How does a binder get a grip on a surface made mostly of small side chains? The site here, on a bacterial DUF4402 domain-containing protein, is a stretch of strands and loops rich in threonine and valine, with several aspartates among them. A binder has to cover the nonpolar patches without stranding hydroxyls and charges that would otherwise be in water. Ours is a nanobody of 112 residues. Every structure and binding effect we discuss is computed, and none has been measured.

The target sequence is MGSVIIALIQGGPASGVDLSIIETVALDFGAIIDDDGVVVLGLADAITADPAGIHVGGAVFTGQYTISGDPFAAFSLSIVGSTAAGLTIDTFTTSEGVPPLLSVALNGGGELDLRLGATLTIDSGVAAPGLDQLLSYVITIDYN

The starting nanobody is EVQLVESGGGLVQAGGSLRLSCVASGINVRNSVLAWYRQPPGNERDWVATIATTFTFYADSVKGRFTVSRDNAKNTLYLQMNSLEPEDTATYYCWDLQLDIWGQGTLVTVSS

In silico complex, binder last:
């Protein structure tokens, strides 16, 4: 399972460096069989929950992002998942806490490295097995 | 701090019903992915059911007999168990899959 991020970045205040986000590692659940269940990807490149036993292998990657802007500036972060073709990605976790995050600070260099985990739900009656599946979600960040 | 507390276990006759509760604090059950597991005496924990945001899934052994539901106002996850069999005897646990937080469990004993 591969992932696609669509970041919606609101225009920042006119008084500084615009807030930006770059994906440095795409979130990837590895190989999932076409069977009903839930799989949780944690913050350390590992599946942390697979009650129905549908994760079968492949490399697993926690999503990683670099957020940049004004040094020490605070921003909010929210994430909206999606459902398509029998797959739902939602219920996200981050290295900064569970979204929505009301106030997260950039470091002295104006950066923050963010790790992203998520939950994948599979309804096998709809899912198309054997194809590369793209999962989309929207990360929204905005200066406080 | 996140805590999950199970209750409602007890002794019940085969064919009977029992409703288990899992009261959450520190999270909202509305937005959580939660599961029920059970551990029969002398055995490993077995998956029972998972409630996700879009779907609820059940192990084949409980399908049609057990129902998971949420009460968001009470921040509580329920497991309604009907048509209980002696094989359902176990300690039942709720689990937050996202945070990897377990409750302490509640014992269900089904007599024949």
């Amino acid at each position: 399972m591969g992932s696609v991020i669509i970041a919606l970045i609101q225009g920042g205040p006119a008084s500084g460096v615009d807030l930006s986000i770059i994906e440095t590692v795409a979130l990837d659940f590895g190989a999932i069989i076409d069977d009903d269940g839930v799989v949780v990807l944690g913050l350390a490149d590992a599946i942390t929950a697979d009650p129905a036993g549908i994760h079968v292998g492949g490399a697993v990657f926690t999503g990683q992002y670099t957020i940049s802007g004004d040094p020490f500036a605070a921003f909010s972060l929210s994430i909206v998942g999606s459902t398509a073709a029998g797959l739902t990605i939602d219920t996200f976790t981050t290295s900064e806490g569970v979204p929505p995050l009301l106030s997260v600070a950039l470091n002295g260099g104006g950066e923050l490295d963010l790790r992203l985990g998520a939950t994948l739900t599979i309804d096998s009656g709809v899912a198309a097995p054997g194809l590369d599946q793209l999962l989309s979600y929207v990360i929204t960040i905005d200066y406080n | 701090e996140v805590q999950l507390v199970e209750s409602g276990g007890g002794l019940v006759q085969a064919g009977g019903s029992l409703r288990l509760s899992c009261v959450a604090s520190g999270i909202n059950v509305r937005n959580s992915v939660l599961a029920w597991y059970r551990q029969p005496p002398g055995n490993e924990r077995d998956w029972v059911a998972t409630i996700a945001t879009t779907f609820t899934f059940y192990a084949d052994s409980v399908k049609g007999r057990f129902t998971v539901s949420r009460d968001n106002a009470k921040n509580t996850l329920y497991l309604q168990m009907n048509s209980l069999e002696p094989e359902d005897t176990a300690t039942y646990y709720c689990w937050d899959l996202q945070l990897d937080i377990w409750g302490q469990g509640t014992l269900v004993t089904v007599s024949s």

Numbering runs sequentially along each chain and follows no antibody scheme. Each variant is made from the best design so far, the parent, and compared with it.

We begin in the binder's CDR2, where T53 hydrogen-bonds to the target's D90 and packs against it. Would T53S hurt how the nanobody sticks? Yes, it is predicted to hurt, and we keep the parent. The variant has no dependable pose from which to read contacts. Serine retains the hydroxyl but lacks the methyl group, so threonine's branched shape may matter as well as its hydrogen bond.

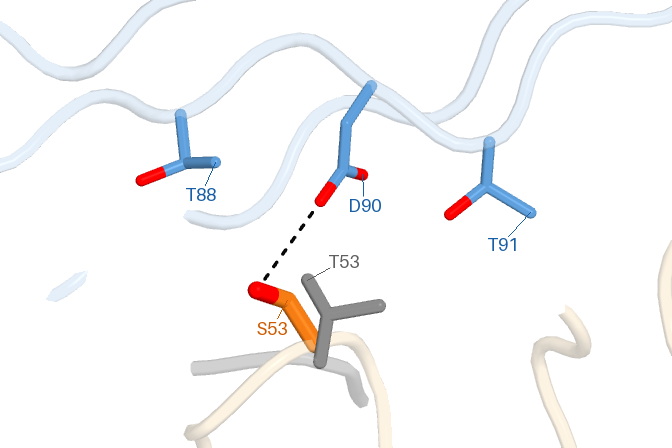
T53S is shown near T88, D90 and T91, with the old side chain gray, the new one orange and the target's residues blue. Here and below, any dashes link polar atoms that lie close in one sampled model; a bond that most other predictions lack is treated as absent in the text.

In CDR3, the binder's L97 lies against the target's V40, A49 and P51. Is L97M predicted to strengthen or weaken binding? To weaken it, so the leucine stays. The model cannot place this variant with confidence. Both side chains are hydrophobic and similar in size, and we have no contacts to explain the loss.

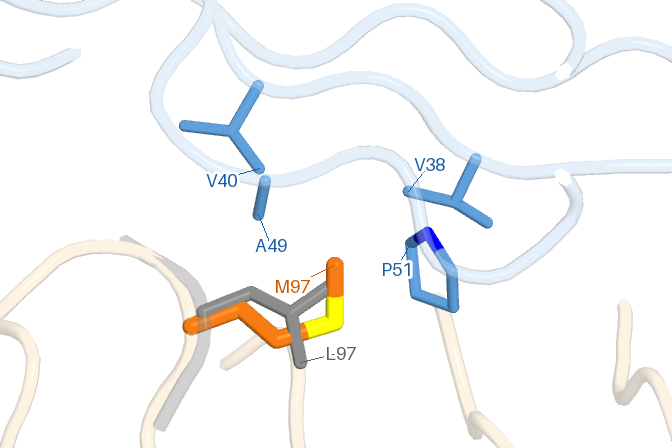
L97M is shown with the target's V38, V40, A49 and P51.

The ring of F57, in CDR2, covers the target's D36, G37, V38 and T121. Is F57G a neutral change? No, it is predicted to be detrimental, and it is dropped. No reliable pose emerges. Glycine removes the whole side chain and frees the backbone, and either effect could loosen this edge of the interface.

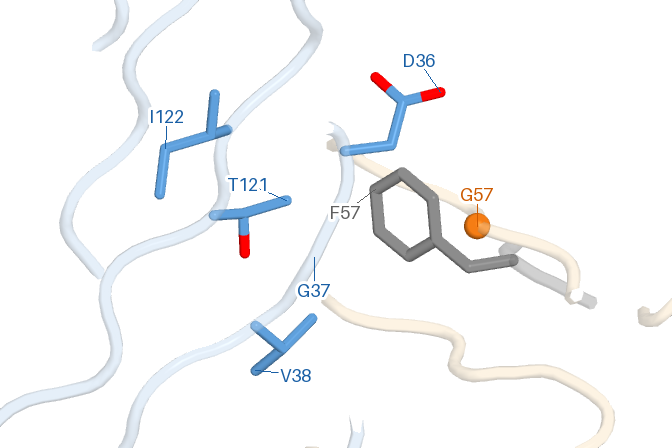
F57G is shown with the target's D36, G37, V38, T121 and I122.

Also in CDR2, T50 rests on the target's V38. Would T50S disrupt binding? Yes, by prediction it does, and the parent stands. The placement of the binder becomes uncertain. A valine side chain offers nothing to a hydroxyl, so the useful part of this threonine may be the methyl group that serine lacks.

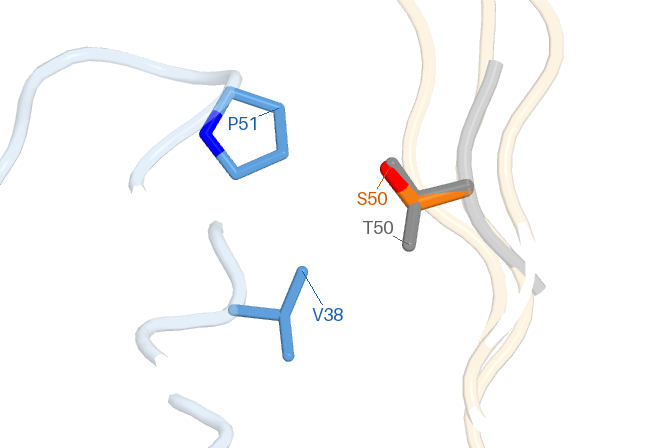
T50S is shown with the target's V38 and P51.

Over in CDR1, V33 packs against the target's T91 and T119. What does V33S do to binding? It is predicted to impair it, and we keep valine. The complex is too uncertain to inspect, but valine probably suits the carbon-rich sides of those threonines better than a smaller, polar serine does.

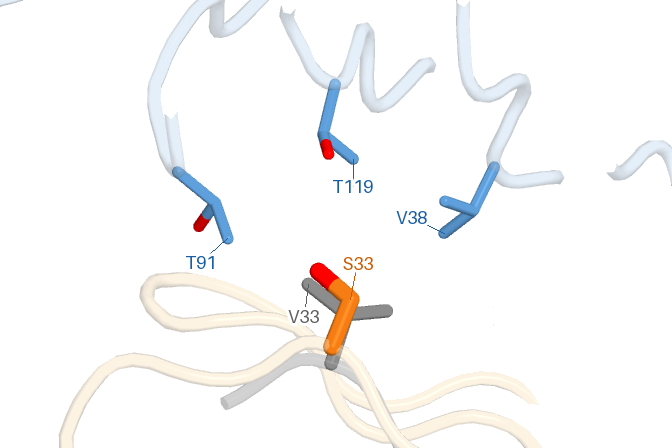
V33S is shown with the target's V38, T91 and T119.

Return to the binder's F57, spread over the target's D36, G37, V38 and T121. What would you expect from F57V, if anything? The prediction is stronger binding, and this variant becomes the parent. V57 keeps D36 and G37 but no longer reaches V38 or T121. The binder's F55 picks up D36, while its Q98 loses a hydrogen bond to the backbone of the target's F92. That exchange does not obviously explain a gain. Taken with the glycine result, it suggests that a side chain helps here and that a compact one lets the loop settle better than a ring does.

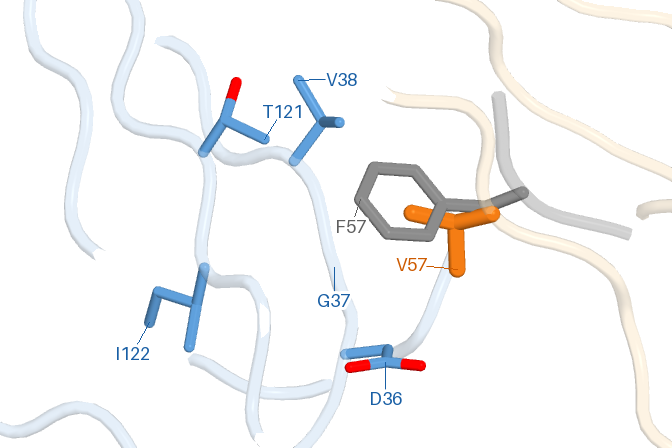
F57V is shown with the target's D36, G37, V38, T121 and I122.

With V57 in place, the binder's L97 still touches the target's V40, A49 and P51. Would L97M hurt binding in this parent? No, it should help, by prediction, and we carry it forward. M97 keeps those partners and adds V38, plausibly because its flexible, unbranched chain reaches farther. Notice that the same change was unfavorable beside F57. Perhaps methionine takes over a part of V38 that the ring used to cover. Whatever the cause, a verdict on a change belongs to the parent in which it was made.

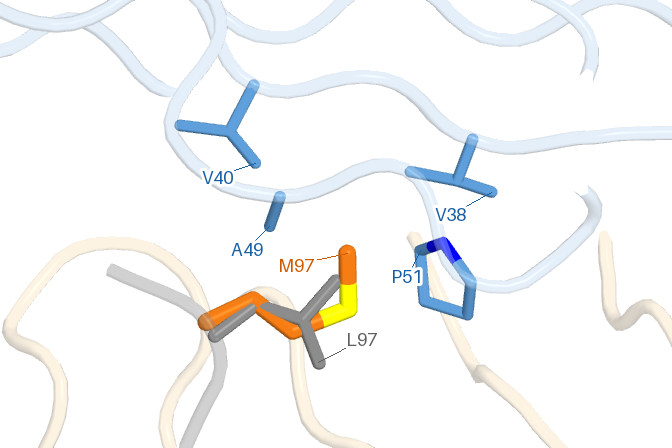
L97M, made in the V57 parent, is shown with the target's V38, V40, A49 and P51.

M97 now sits among the target's V38, V40, A49 and P51. Is M97Y predicted to strengthen or weaken binding? To weaken it greatly, so methionine remains. No trustworthy pose is found. A patch that accommodates aliphatic chains may have no room for a broad, rigid ring, and no convenient partner for its hydroxyl.

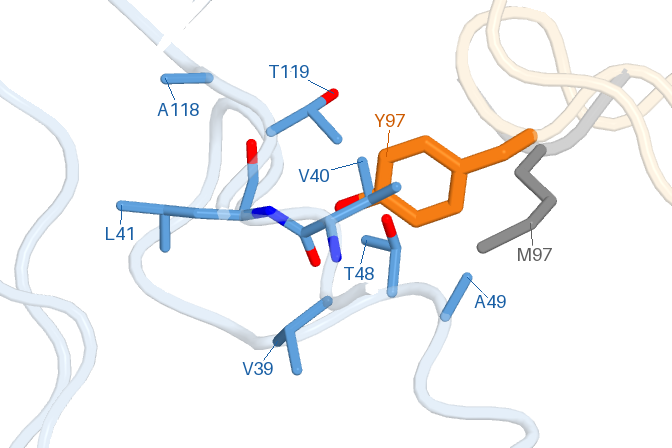
M97Y is laid onto the parent's pose, near the target's V39, V40, L41, T48, A49, A118 and T119.

Farther along CDR3, the binder's L99 only grazes the target's V98. Is L99N neutral for binding? No, it is predicted to be severely detrimental, and we discard it. The model loses confidence in the pose, and so faint a contact hardly accounts for that. The leucine may support the shape of CDR3 in a way that polar asparagine cannot.

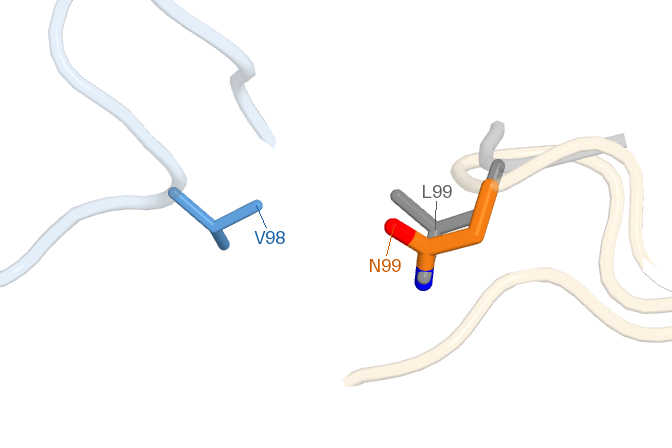
L99N is laid onto the parent's pose, beside the target's V98.

Back in CDR2, F55 lies against the target's D36, T121 and D123. Would F55E disrupt binding? Yes, the predicted disruption is large, and the parent is unchanged. The binder finds no convincing position. Glutamate gives up a nonpolar ring and would bring a negative charge close to two aspartates, which probably adds repulsion to the lost packing.

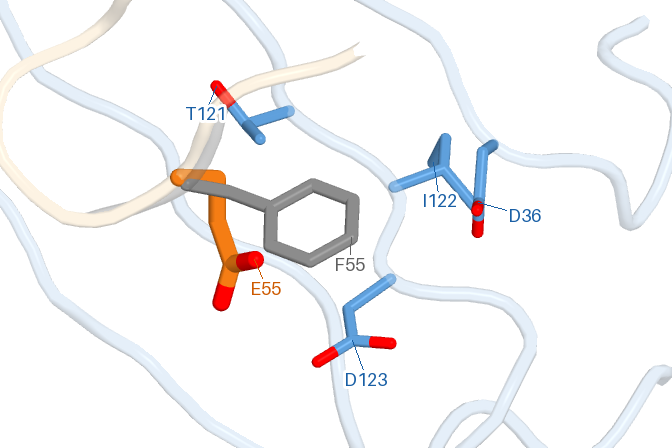
F55E is laid onto the parent's pose, with the target's D36, T121, I122 and D123.

Stay with F55 and the same target partners, D36, T121 and D123. What does F55H do? It is predicted to impair binding badly, so phenylalanine stays. Again there is no dependable pose. Histidine is aromatic and carries no negative charge, so repulsion cannot explain both results. What both replacements lack is a large hydrophobic face, and that is probably what this position supplies.

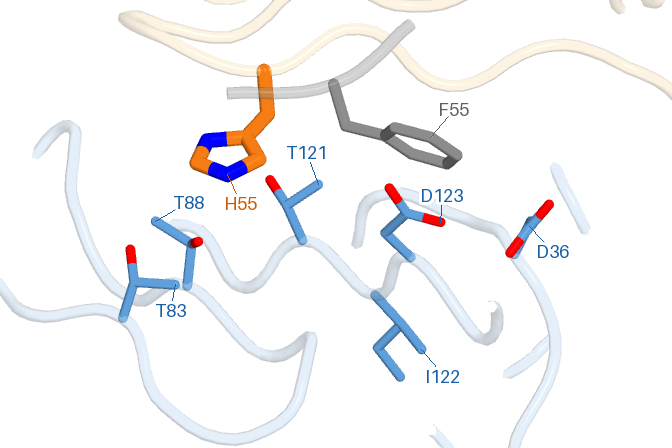
F55H is shown with the target's D36, T83, T88, T121, I122 and D123.

The binder's T53 still packs on the target's D90 and hydrogen-bonds to it. What should T53H do to binding strength? Probably weaken it, according to the model, and we keep threonine. H53 preserves the hydrogen bond but loses the packing. Elsewhere, the binder's T54 loses its hydrogen bond to the target's T88, and M97 comes away from V38. The ring seems to satisfy the aspartate at the cost of the surrounding fit.

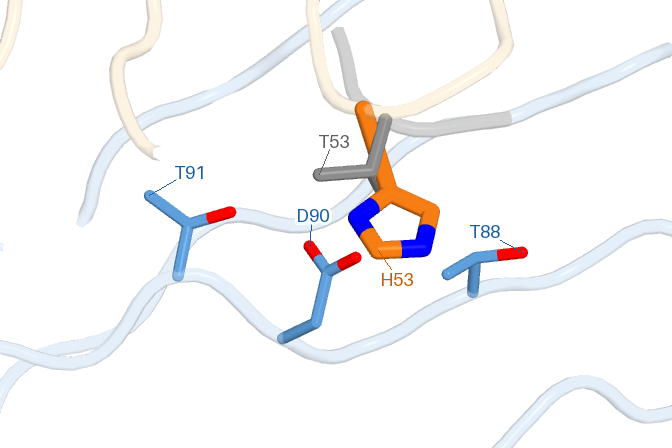
T53H is shown with the target's T88, D90 and T91.

In this parent, Q98 of CDR3 packs on the target's T91 and T93 and hydrogen-bonds to the backbone of T91. Would Q98P hurt binding? No, it is predicted to help a great deal, and it gives us a new parent. P98 gives up the hydrogen bond and T93, keeps T91 and gains V40. Its nonpolar ring extends the hydrophobic contact beside M97, and its restricted backbone may hold CDR3 in a suitable shape. Those benefits apparently outweigh a hydrogen bond for which water could compete.

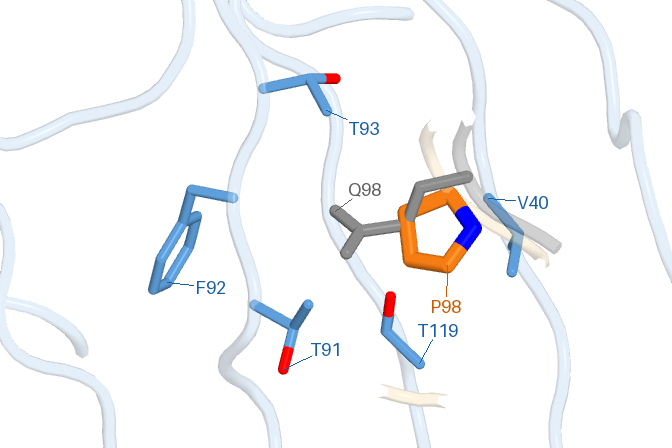
Q98P is shown with the target's V40, T91, F92, T93 and T119.

With P98 in place, consider T53, still packed and hydrogen-bonded against the target's D90. Is T53Y predicted to strengthen or weaken binding? To weaken it sharply, and it is set aside. Y53 keeps both interactions with D90 and also reaches T88 and T121, but its neighbors rearrange. The binder's V33 leaves T91 and T119 for V38, its A52 loses V38, its T54 gains a hydrogen bond to D123, and its F55 meets G37. The bulky ring appears to shift the binder, so new contacts need not mean a better fit. With serine also unfavorable, threonine looks well matched in size and shape.

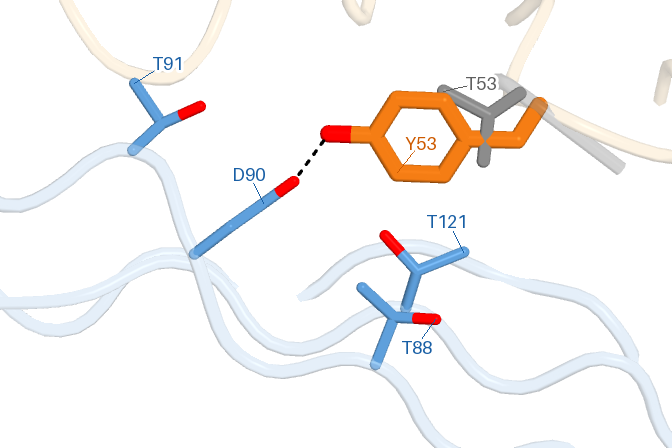
T53Y is shown with the target's T88, D90, T91 and T121, with the old binder laid onto the new pose.

At the base of CDR3, W95 touches the target's A49. Is W95S neutral as far as binding goes? Yes, predicted binding stays about the same, and with no clear gain we keep the parent. S95 makes no lasting contact with the target, and the binder's A52 and M97 lose V38 and A49 respectively. That these losses cost so little suggests that this tryptophan, for all its size, contributes little.

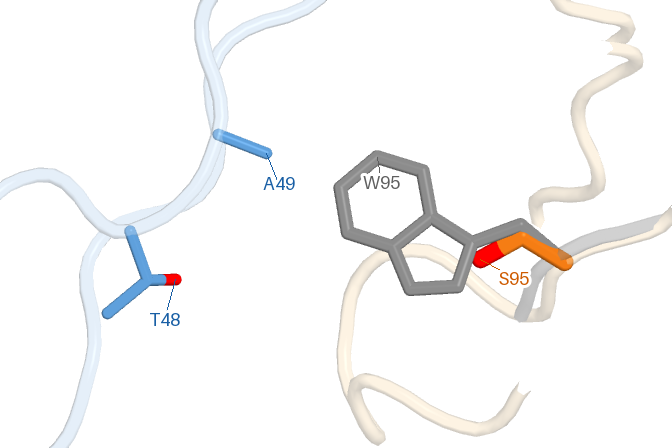
W95S is shown with the target's T48 and A49.

The best design overall carries F57V, L97M and Q98P. It has a confidently modelled interface and is predicted to bind far better than the starting nanobody.

Its sequence is EVQLVESGGGLVQAGGSLRLSCVASGINVRNSVLAWYRQPPGNERDWVATIATTFTVYADSVKGRFTVSRDNAKNTLYLQMNSLEPEDTATYYCWDMPLDIWGQGTLVTVSS

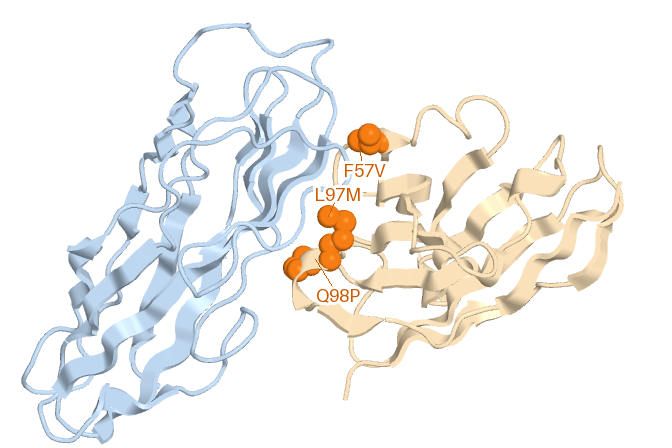
The final complex is shown with the target pale blue, the binder pale orange and the side chains that differ from the start as orange spheres.

So what does this target want from a binder? The predictions favor nonpolar cover for its V38, V40, A49 and P51. The binder supplies this with a flexible methionine at 97, favored once 57 is valine, a proline at 98 and a threonine at 50. Framework W47 also lies on the target's P51 and A52, though it was never varied. Around that center, the predictions favor valine at 33 against the target's T91 and T119, threonine at 53 against D90, a hydrophobic ring at 55 beside D36 and D123, and compact valine at 57 over D36 and G37. They also favor keeping leucine at 99 despite its slight contact, whereas 95 tolerates serine.

They argue against trimming 33, 50 or 53 to serine or 57 to glycine, against rings at 53 or tyrosine at 97, and against the polar replacements tried at 55 and 99. On this surface, a close fit appears to count for more than sheer bulk or the keeping of every hydrogen bond.